User: The target is phasin from Alphaproteobacteria.

Target sequence: MATDKAPFEVPEQMRDFAEKSVDQARKAFDDFMSVTQKAISSAEESATAVQSGAADVQKKSLSFAEEHVDAAFKFAQSMVKAKDVEEMMRLQQDFLRGQMEALGEQARDLSDTAAKAAQEAGKAVKP

Starting binder: MREILRAFLRFMRRLDRTNNRFRRRYRRDGDEEEIIVDWIAAVVENLEDILDDLGDALDDLRRRLRRRRRSR

A model of the two together, with the target as the first chain:
């Protein structure tokens, strides 16, 4: 059963403005990601073999950035629709926790990738 | 790539400060509608800031990849 609390004239105008602002930012981000992905793909096609390890690190970094930004957009969309402060607190807490966990995993992944690349580059003479 | 992670950590710290500030206001005043409006505005500003930082970092990466083939 739906419960009417009160008219939301002021919050409604701010929610509409916030939604439009988020939509504009999302559109700009999508355009930027499309251009960036095409540039990396073009460079990868022309890359020499020695650049293969560096390209892997760059691809992972871009993928991680995309994950964080996508989560930030979903968080913002949820926040502008939240009906009460308790919901806003929960949404923000869940977002911060998830991002901290992702950063920890990504740091370990990048360290492993960098270590493998250094080992391959430094594989000196082997008897 | 450290620049990207650094920008995101800054964003996370700003969100945490924002949350603590508005939670404290809510317990004191209880003006929920004003708090929601102000909190939403702060989220939008923080989101715009992180997009600018990430955009700059990715644009620099793209420029470096092009320069490898060079020319004009």
């Amino acid at each position: 059963m739906a419960t009417d609390k009160a008219p939301f004239e002021v919050p409604e105008q701010m929610r509409d403005f916030a939604e439009k602002s988020v939509d504009q930012a999302r559109k700009a981000f999508d355009d930027f990601m499309s251009v960036t992905q095409k540039a990396i793909s073009s460079a990868e096609e022309s890359a020499t073999a020695v650049q293969s390890g560096a390209a892997d690190v760059q691809k992972k970094s871009l993928s991680f950035a995309e994950e964080h930004v996508d989560a930030a957009f979903k968080f913002a969309q949820s926040m502008v629709k939240a009906k009460d402060v308790e919901e806003m607190m929960r949404l923000q807490q869940d977002f911060l926790r998830g991002q901290m966990e992702a950063l920890g995993e990504q740091a370990r992944d990048l360290s492993d990738t960098a270590a493998k690349a250094a080992q391959e580059a430094g594989k000196a003479v082997k008897p | 790539m450290r620049e990207i992670l650094r920008a995101f950590l800054r964003f996370m710290r700003r969100l945490d400060r924002t949350n603590n500030r508005f939670r404290r206001r809510y317990r004191r005043d209880g003006d929920e509608e004003e708090i929601i409006v102000d909190w939403i505005a702060a989220v939008v500003e923080n989101l715009e800031d992180i997009l600018d930082d990430l955009g700059d970092a990715l644009d620099d990466l793209r420029r470096r990849l092009r320069r490898r083939r060079r020319s004009r």

Reply: Every structure and every effect on binding here is a computer prediction, not a measurement.

User: Does Tyr26Trp in the binder weaken binding?

Reply: No, predicted binding looks unaffected, so the starting design remains the baseline. With either ring at this first-helix position, the binder has no reliable placement on the target, leaving no contacts to compare.

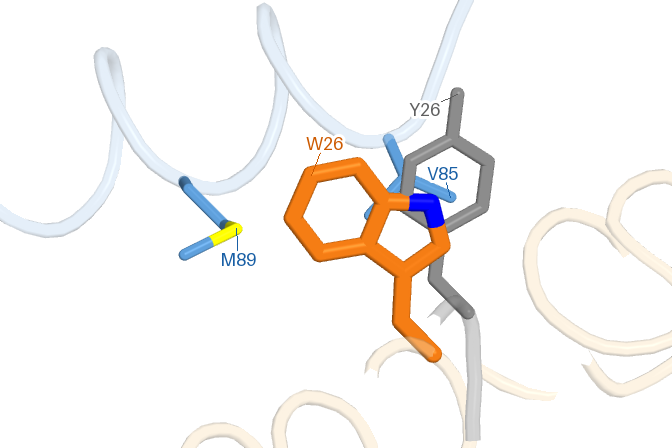
Tyr26Trp is shown with the old side chain in gray, the new one in orange, and target Val85 and Met89 in blue. These views use one predicted model apiece and draw its polar contacts as dashes; the text follows the consensus of the predictions, so the two can differ.

User: Does the Ile36Met variant retain, exceed or fall short of the baseline's binding?

Reply: It exceeds it in the prediction and becomes the baseline. The binder now takes a defined position, with Met36 in its second helix against target Val10, Lys83, Asp84, Val85 and Met88. Methionine's longer, flexible chain may reach into this site better than branched isoleucine.

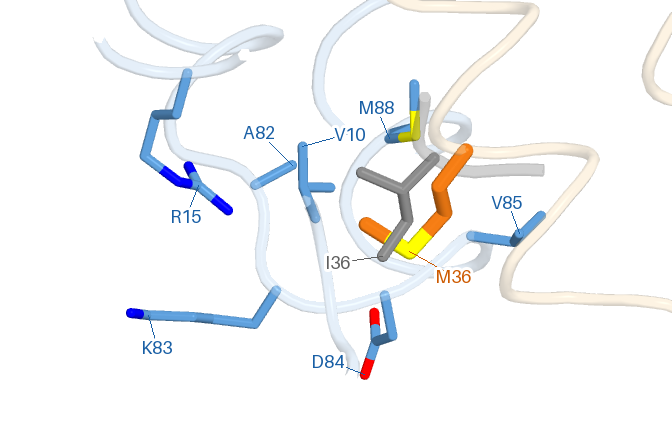
Ile36Met is shown among target Val10, Lys83, Asp84, Val85 and Met88.

User: Quick check on the binder's Phe8Tyr: gain, loss or wash?

Reply: A predicted wash, so phenylalanine stays. This first-helix ring already rests against target His68 and Gln99, and tyrosine adds hydrogen bonds to both. Those bonds may only repay the cost of taking the hydroxyl out of water.

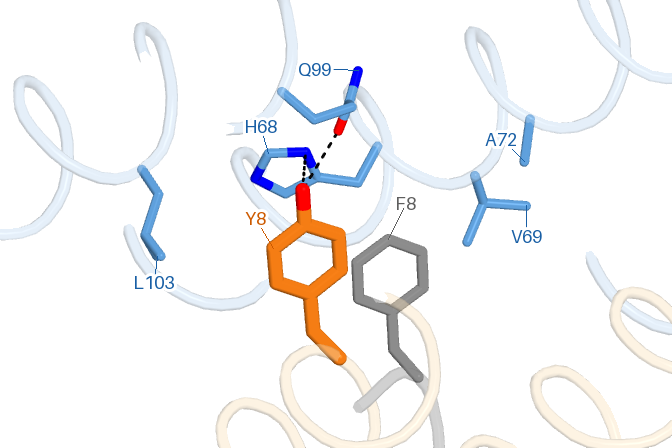
Phe8Tyr appears with target His68, Gln99 and Leu103.

User: I'm curious whether Ile4Phe holds the target more firmly.

Reply: No, just as firmly in the model, and it is not kept. This first-helix side chain trades target Phe32 for Ala65, while binder Met12 picks up target Met100, apparently without net benefit.

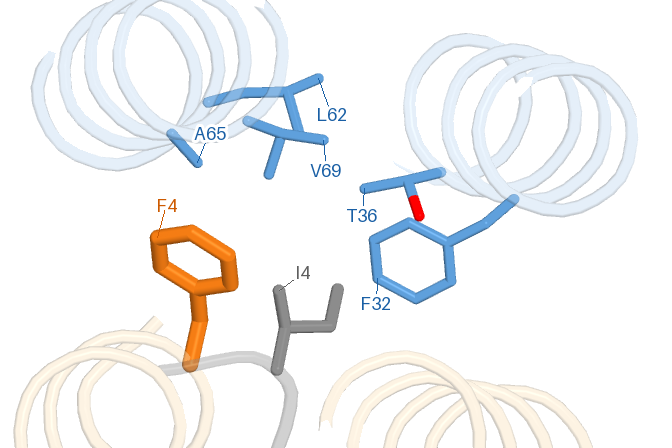
Ile4Phe is shown near target Phe32, Leu62 and Ala65.

User: If we introduce Glu33Asn, should the binder improve?

Reply: No, expect no meaningful change, so the baseline stands. Either side chain in the second helix lies against Phe8 in a target loop, suggesting that this contact needs no charge.

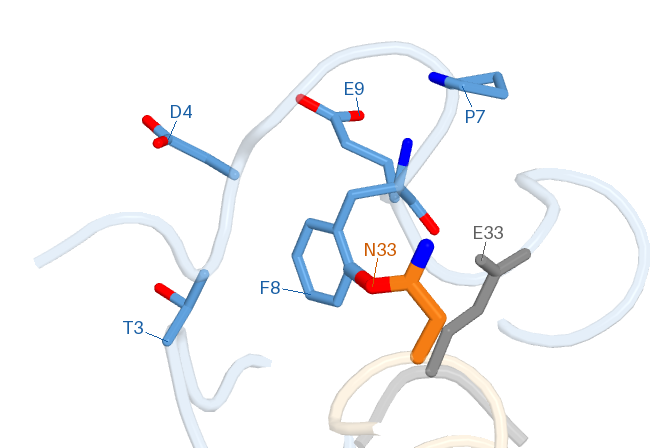
Glu33Asn appears beside target Pro7, Phe8 and Glu9.

User: Should Arg69Asp be avoided?

Reply: Not necessarily; it is predicted to be neutral, though it is not adopted. Near the end of the binder's second helix, arginine only grazes target Ser42 and Ala43, and aspartate has no consistent partner. Such a peripheral position probably tolerates either charge.

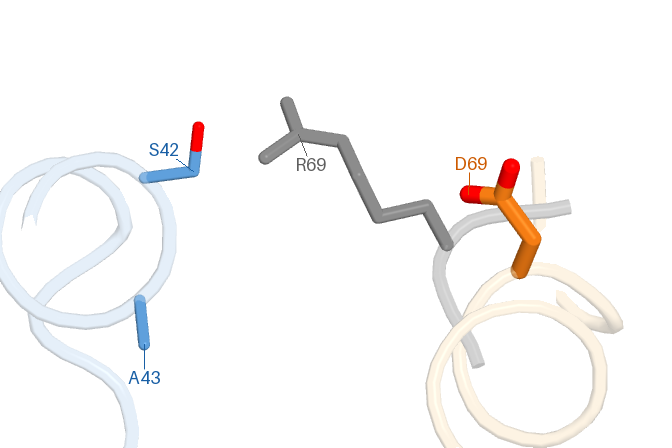
Arg69Asp is shown with target Ser42 and Ala43.

User: Does Glu32Phe weaken binding?

Reply: Yes, predicted binding drops sharply, so glutamate stays. In the binder's second helix, Glu32 touches target Asp84 and Val85 and hydrogen-bonds to the latter's backbone. Phenylalanine removes a negative charge close to that aspartate, yet the binder loses its defined placement. The hydrogen bond plausibly matters more than the repulsion.

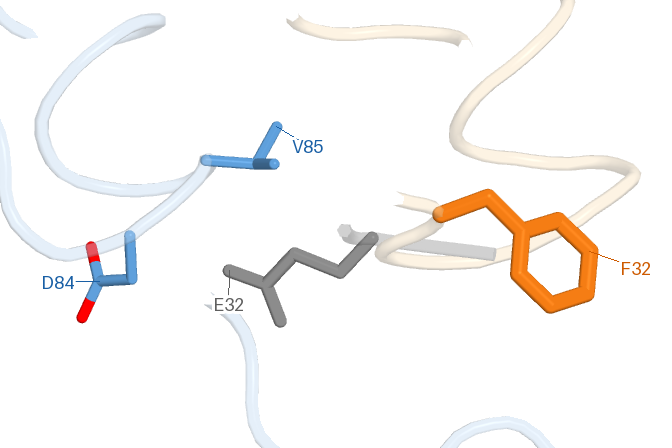
Glu32Phe appears beside target Asp84 and Val85.

User: Does the Met36Asn variant retain, exceed or fall short of the baseline's binding?

Reply: It falls far short in the prediction and is dropped. Methionine nestles among target Val10, Val85 and Met88, whereas asparagine leaves no dependable docking arrangement. A short, polar amide probably suits these greasy neighbors poorly. Since isoleucine also fares worse than methionine, shape seems to matter too.

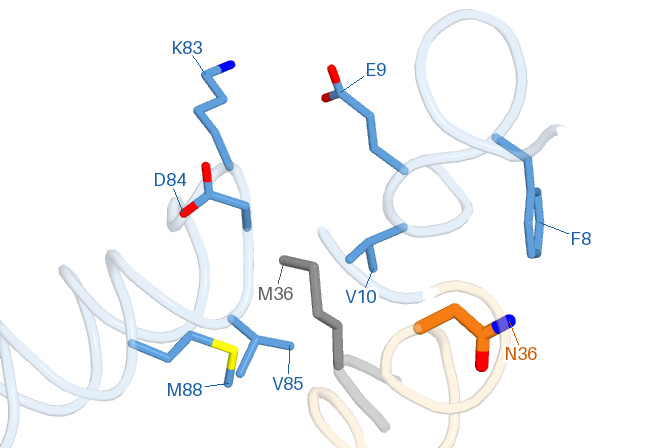
The Met36Asn variant is laid onto the earlier design's pose, near target Val10, Val85 and Met88.

User: Is the binder's Phe8His a gain, a loss or a wash?

Reply: A computed wash, leaving the baseline unchanged. Histidine keeps the ring's contacts with target His68 and Gln99, hydrogen-bonds to both and reaches target Leu103. As with tyrosine, extra polar bonds here bring no evident advantage.

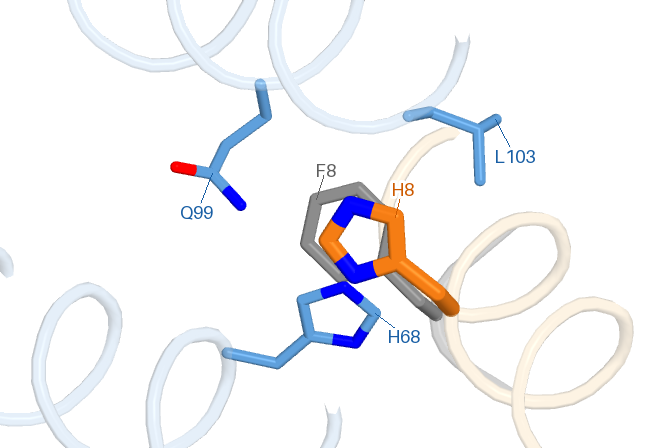
Phe8His is shown with target His68, Gln99 and Leu103, with the old binder laid onto the new pose.

User: Does Trp39Arg leave the target bound more firmly?

Reply: No, less firmly according to the prediction, so tryptophan stays. Its broad ring extends from the second helix onto target Met79, Met88 and Met89. With arginine, the binder's placement becomes uncertain, likely because a charged group is costly to bury among methionines.

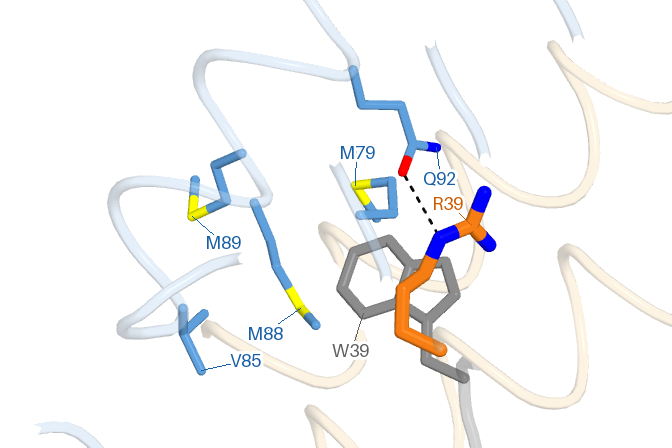
Trp39Arg appears among target Met79, Met88 and Met89.

User: Should we expect an improvement from Asn19Asp?

Reply: Yes, improvement is expected, and this variant becomes the baseline. Both side chains touch target Gln92 from the first helix. Elsewhere, binder Arg23 gains a hydrogen bond to the backbone of target Met89, while binder Leu15 loses target Phe75. The new negative charge may help orient that arginine, one helical turn away.

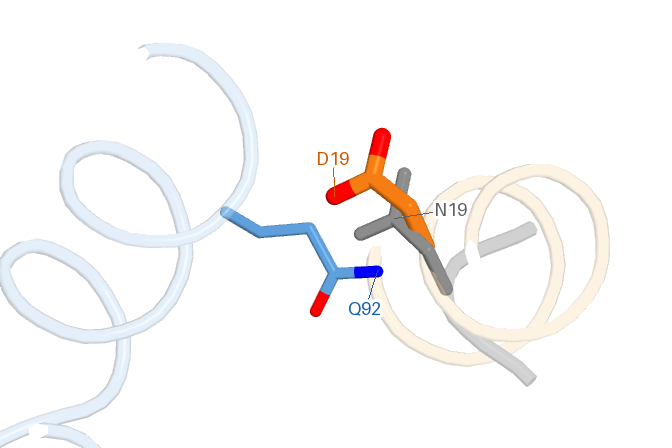
Asn19Asp is shown beside target Gln92.

User: Should Phe11Tyr be avoided?

Reply: No, it boosts predicted binding and joins the baseline. Either ring in the first helix sits against target Ala72 and Phe95, so the local contacts do not explain the gain. The binder may settle a little differently: its Met12 gains target Met100 and its Arg62 gains target Thr36, while its Leu47 loses target Ala76.

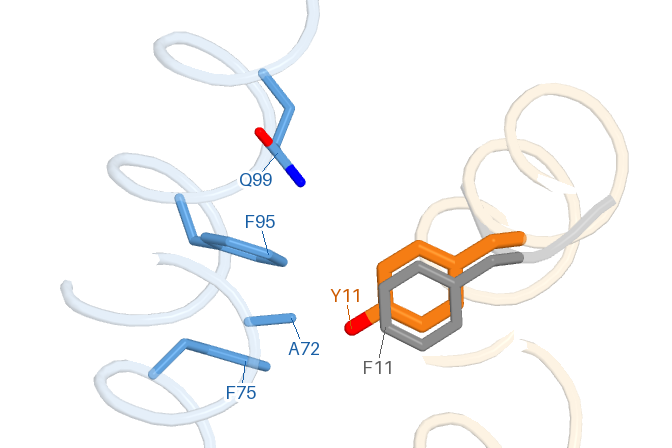
Phe11Tyr appears with target Ala72, Phe75, Phe95 and Gln99.

User: Does Glu33Gln weaken binding?

Reply: No, modelled binding looks unaffected, and glutamate stays. Glutamate rests on target Phe8, while glutamine only brushes target Phe8, Glu9 and Pro11. Loosening this loop contact appears to cost little.

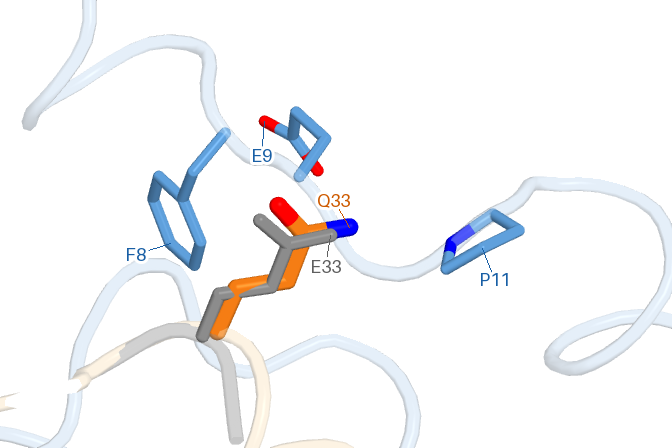
Glu33Gln is shown near target Phe8, Glu9 and Pro11.

User: Does the Glu33Met variant match, exceed or fall short of the baseline?

Reply: It matches the baseline's predicted binding and is not carried forward. Methionine keeps the contact with target Phe8 and adds target Glu9, but binder Met36 loses its own contact with that phenylalanine. A greasier side chain seems to offer nothing extra here.

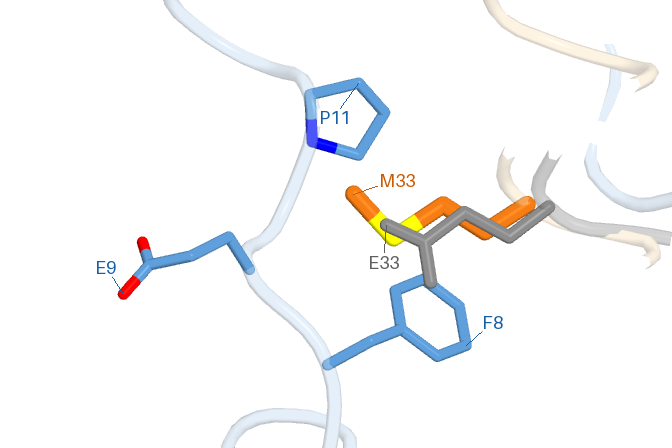
Glu33Met appears near target Phe8, Glu9 and Pro11.

User: Quick check on Leu51Tyr: gain, loss or wash?

Reply: A predicted loss, so the replacement is dropped. Midway along the second helix, leucine fits among target Ala25, Phe29, Val69 and Phe73. Tyrosine keeps only the alanine contact, perhaps because its rigid ring and polar tip fit this hydrophobic pocket poorly.

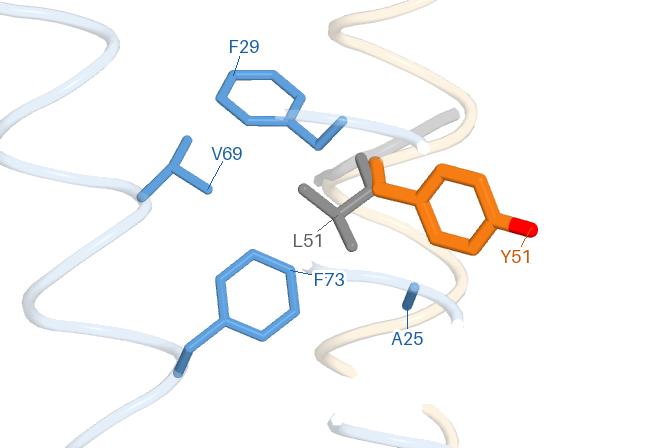
Leu51Tyr is shown among target Ala25, Phe29, Val69 and Phe73.

User: I'm curious whether Leu51Val holds the target more firmly than the baseline does.

Reply: Yes, more firmly in the model, making it the new baseline. Of leucine's partners, valine keeps only target Phe29, but binder Leu58 now reaches target Leu62. A smaller side chain may let the helix seat better, which would also fit the decline with bulky tyrosine.

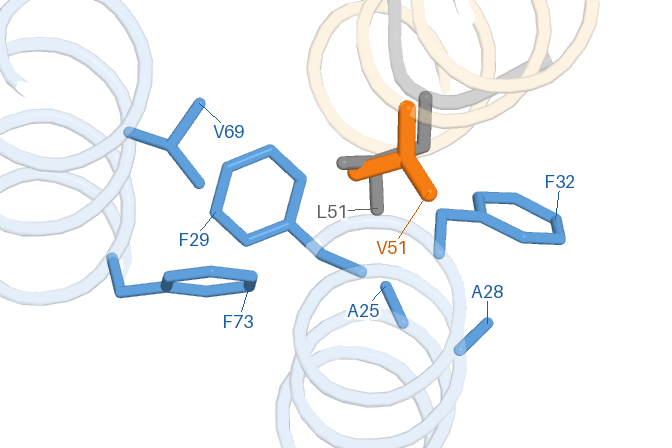
Leu51Val appears with target Ala25, Phe29, Phe32, Val69 and Phe73.

User: If we introduce Glu33Gln on this baseline, should the binder improve?

Reply: No, again expect no meaningful change, and glutamate remains. This time both side chains lie against target Phe8, another sign that the charge is dispensable.

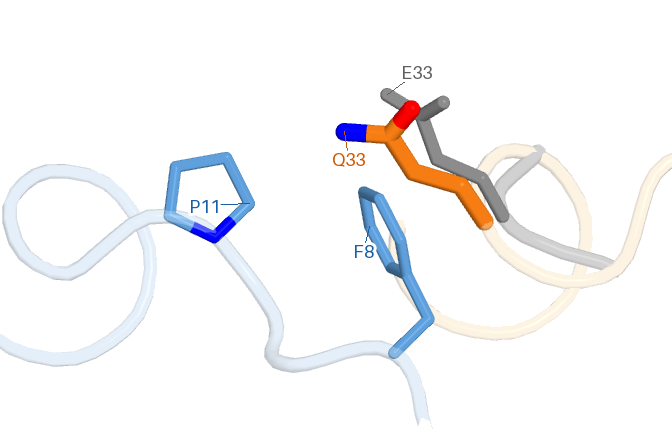
Glu33Gln is shown beside target Phe8 and Pro11.

User: Should Leu61Arg be avoided?

Reply: Yes, predicted binding drops steeply, so leucine stays. Late in the second helix, it only skims target Thr36, Ile40 and Gln58, and arginine finds no lasting partner. Other contacts shift: binder Phe8 trades target Ala65 and Val69 for Leu103, and binder Leu65 loses target Ala39. The long, charged side chain may disturb how the whole binder sits.

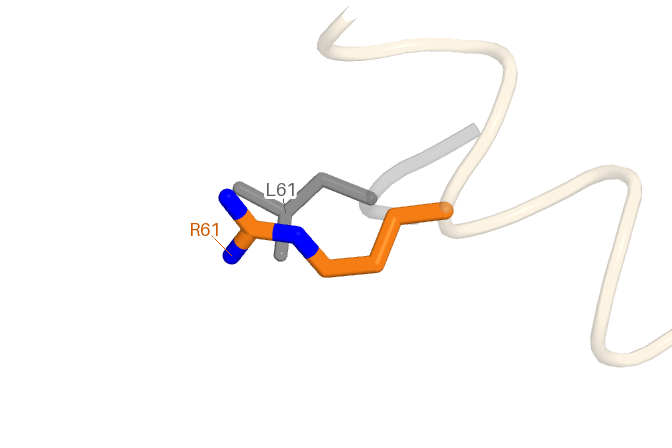
Leu61Arg is shown with the old binder laid onto the new pose and no target residue close enough to draw.

User: Does Asp19Ser weaken binding?

Reply: Yes, it does in the prediction, so aspartate is kept. Serine still touches target Gln92, so that contact does not explain the decline. Both serine and asparagine trail aspartate, which suggests that the negative charge helps.

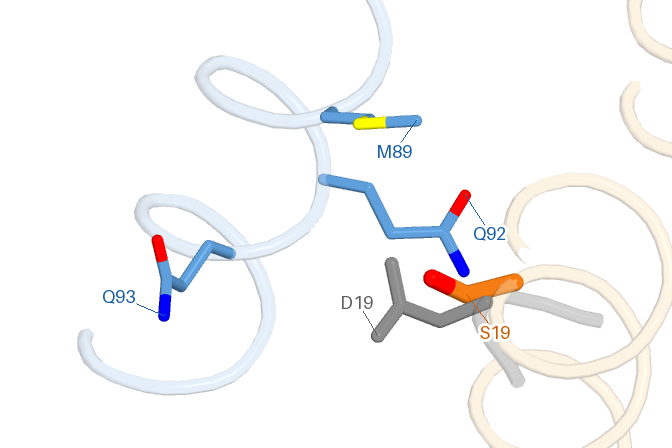
Asp19Ser appears with target Met89, Gln92 and Gln93.

User: Which design is best overall?

Reply: The one carrying Ile36Met, Asn19Asp, Phe11Tyr and Leu51Val. It is predicted to bind far better than the starting design, with a confidently modelled interface.

Final binder: MREILRAFLRYMRRLDRTDNRFRRRYRRDGDEEEIMVDWIAAVVENLEDIVDDLGDALDDLRRRLRRRRRSR

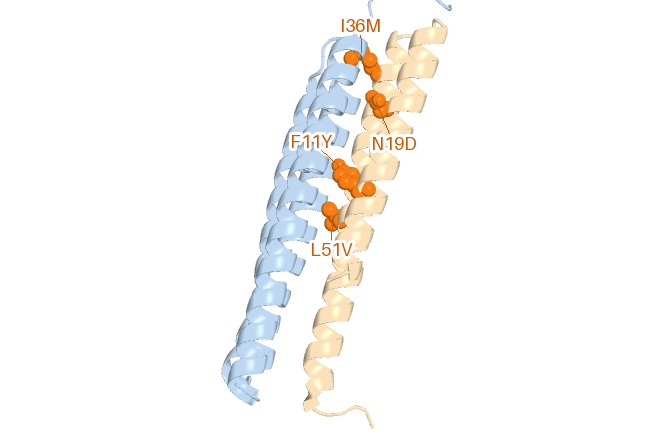
The whole complex shows the target in pale blue and the binder in pale orange, with side chains that differ from the start as orange spheres.

User: What does this target want from a binder?

Reply: The predictions favor two helices presenting a long, mostly hydrophobic face. Around target Met79, Val85, Met88 and Met89, they favor the binder's flexible Met36 and broad Trp39, with its Glu32 hydrogen-bonding to the target backbone. On the first helix, they prefer Tyr11 against target Ala72 and Phe95, and a negatively charged Asp19 beside target Gln92. Against target Phe29, a compact valine at binder position 51 does better than larger side chains.

They disfavor a short polar residue at binder position 36, arginine at 39 or 61, phenylalanine at 32 and tyrosine at 51. The replacements tried at 4, 8, 33 and 69 make little predicted difference, even when they add hydrogen bonds, so more contacts alone are a poor guide to a better design.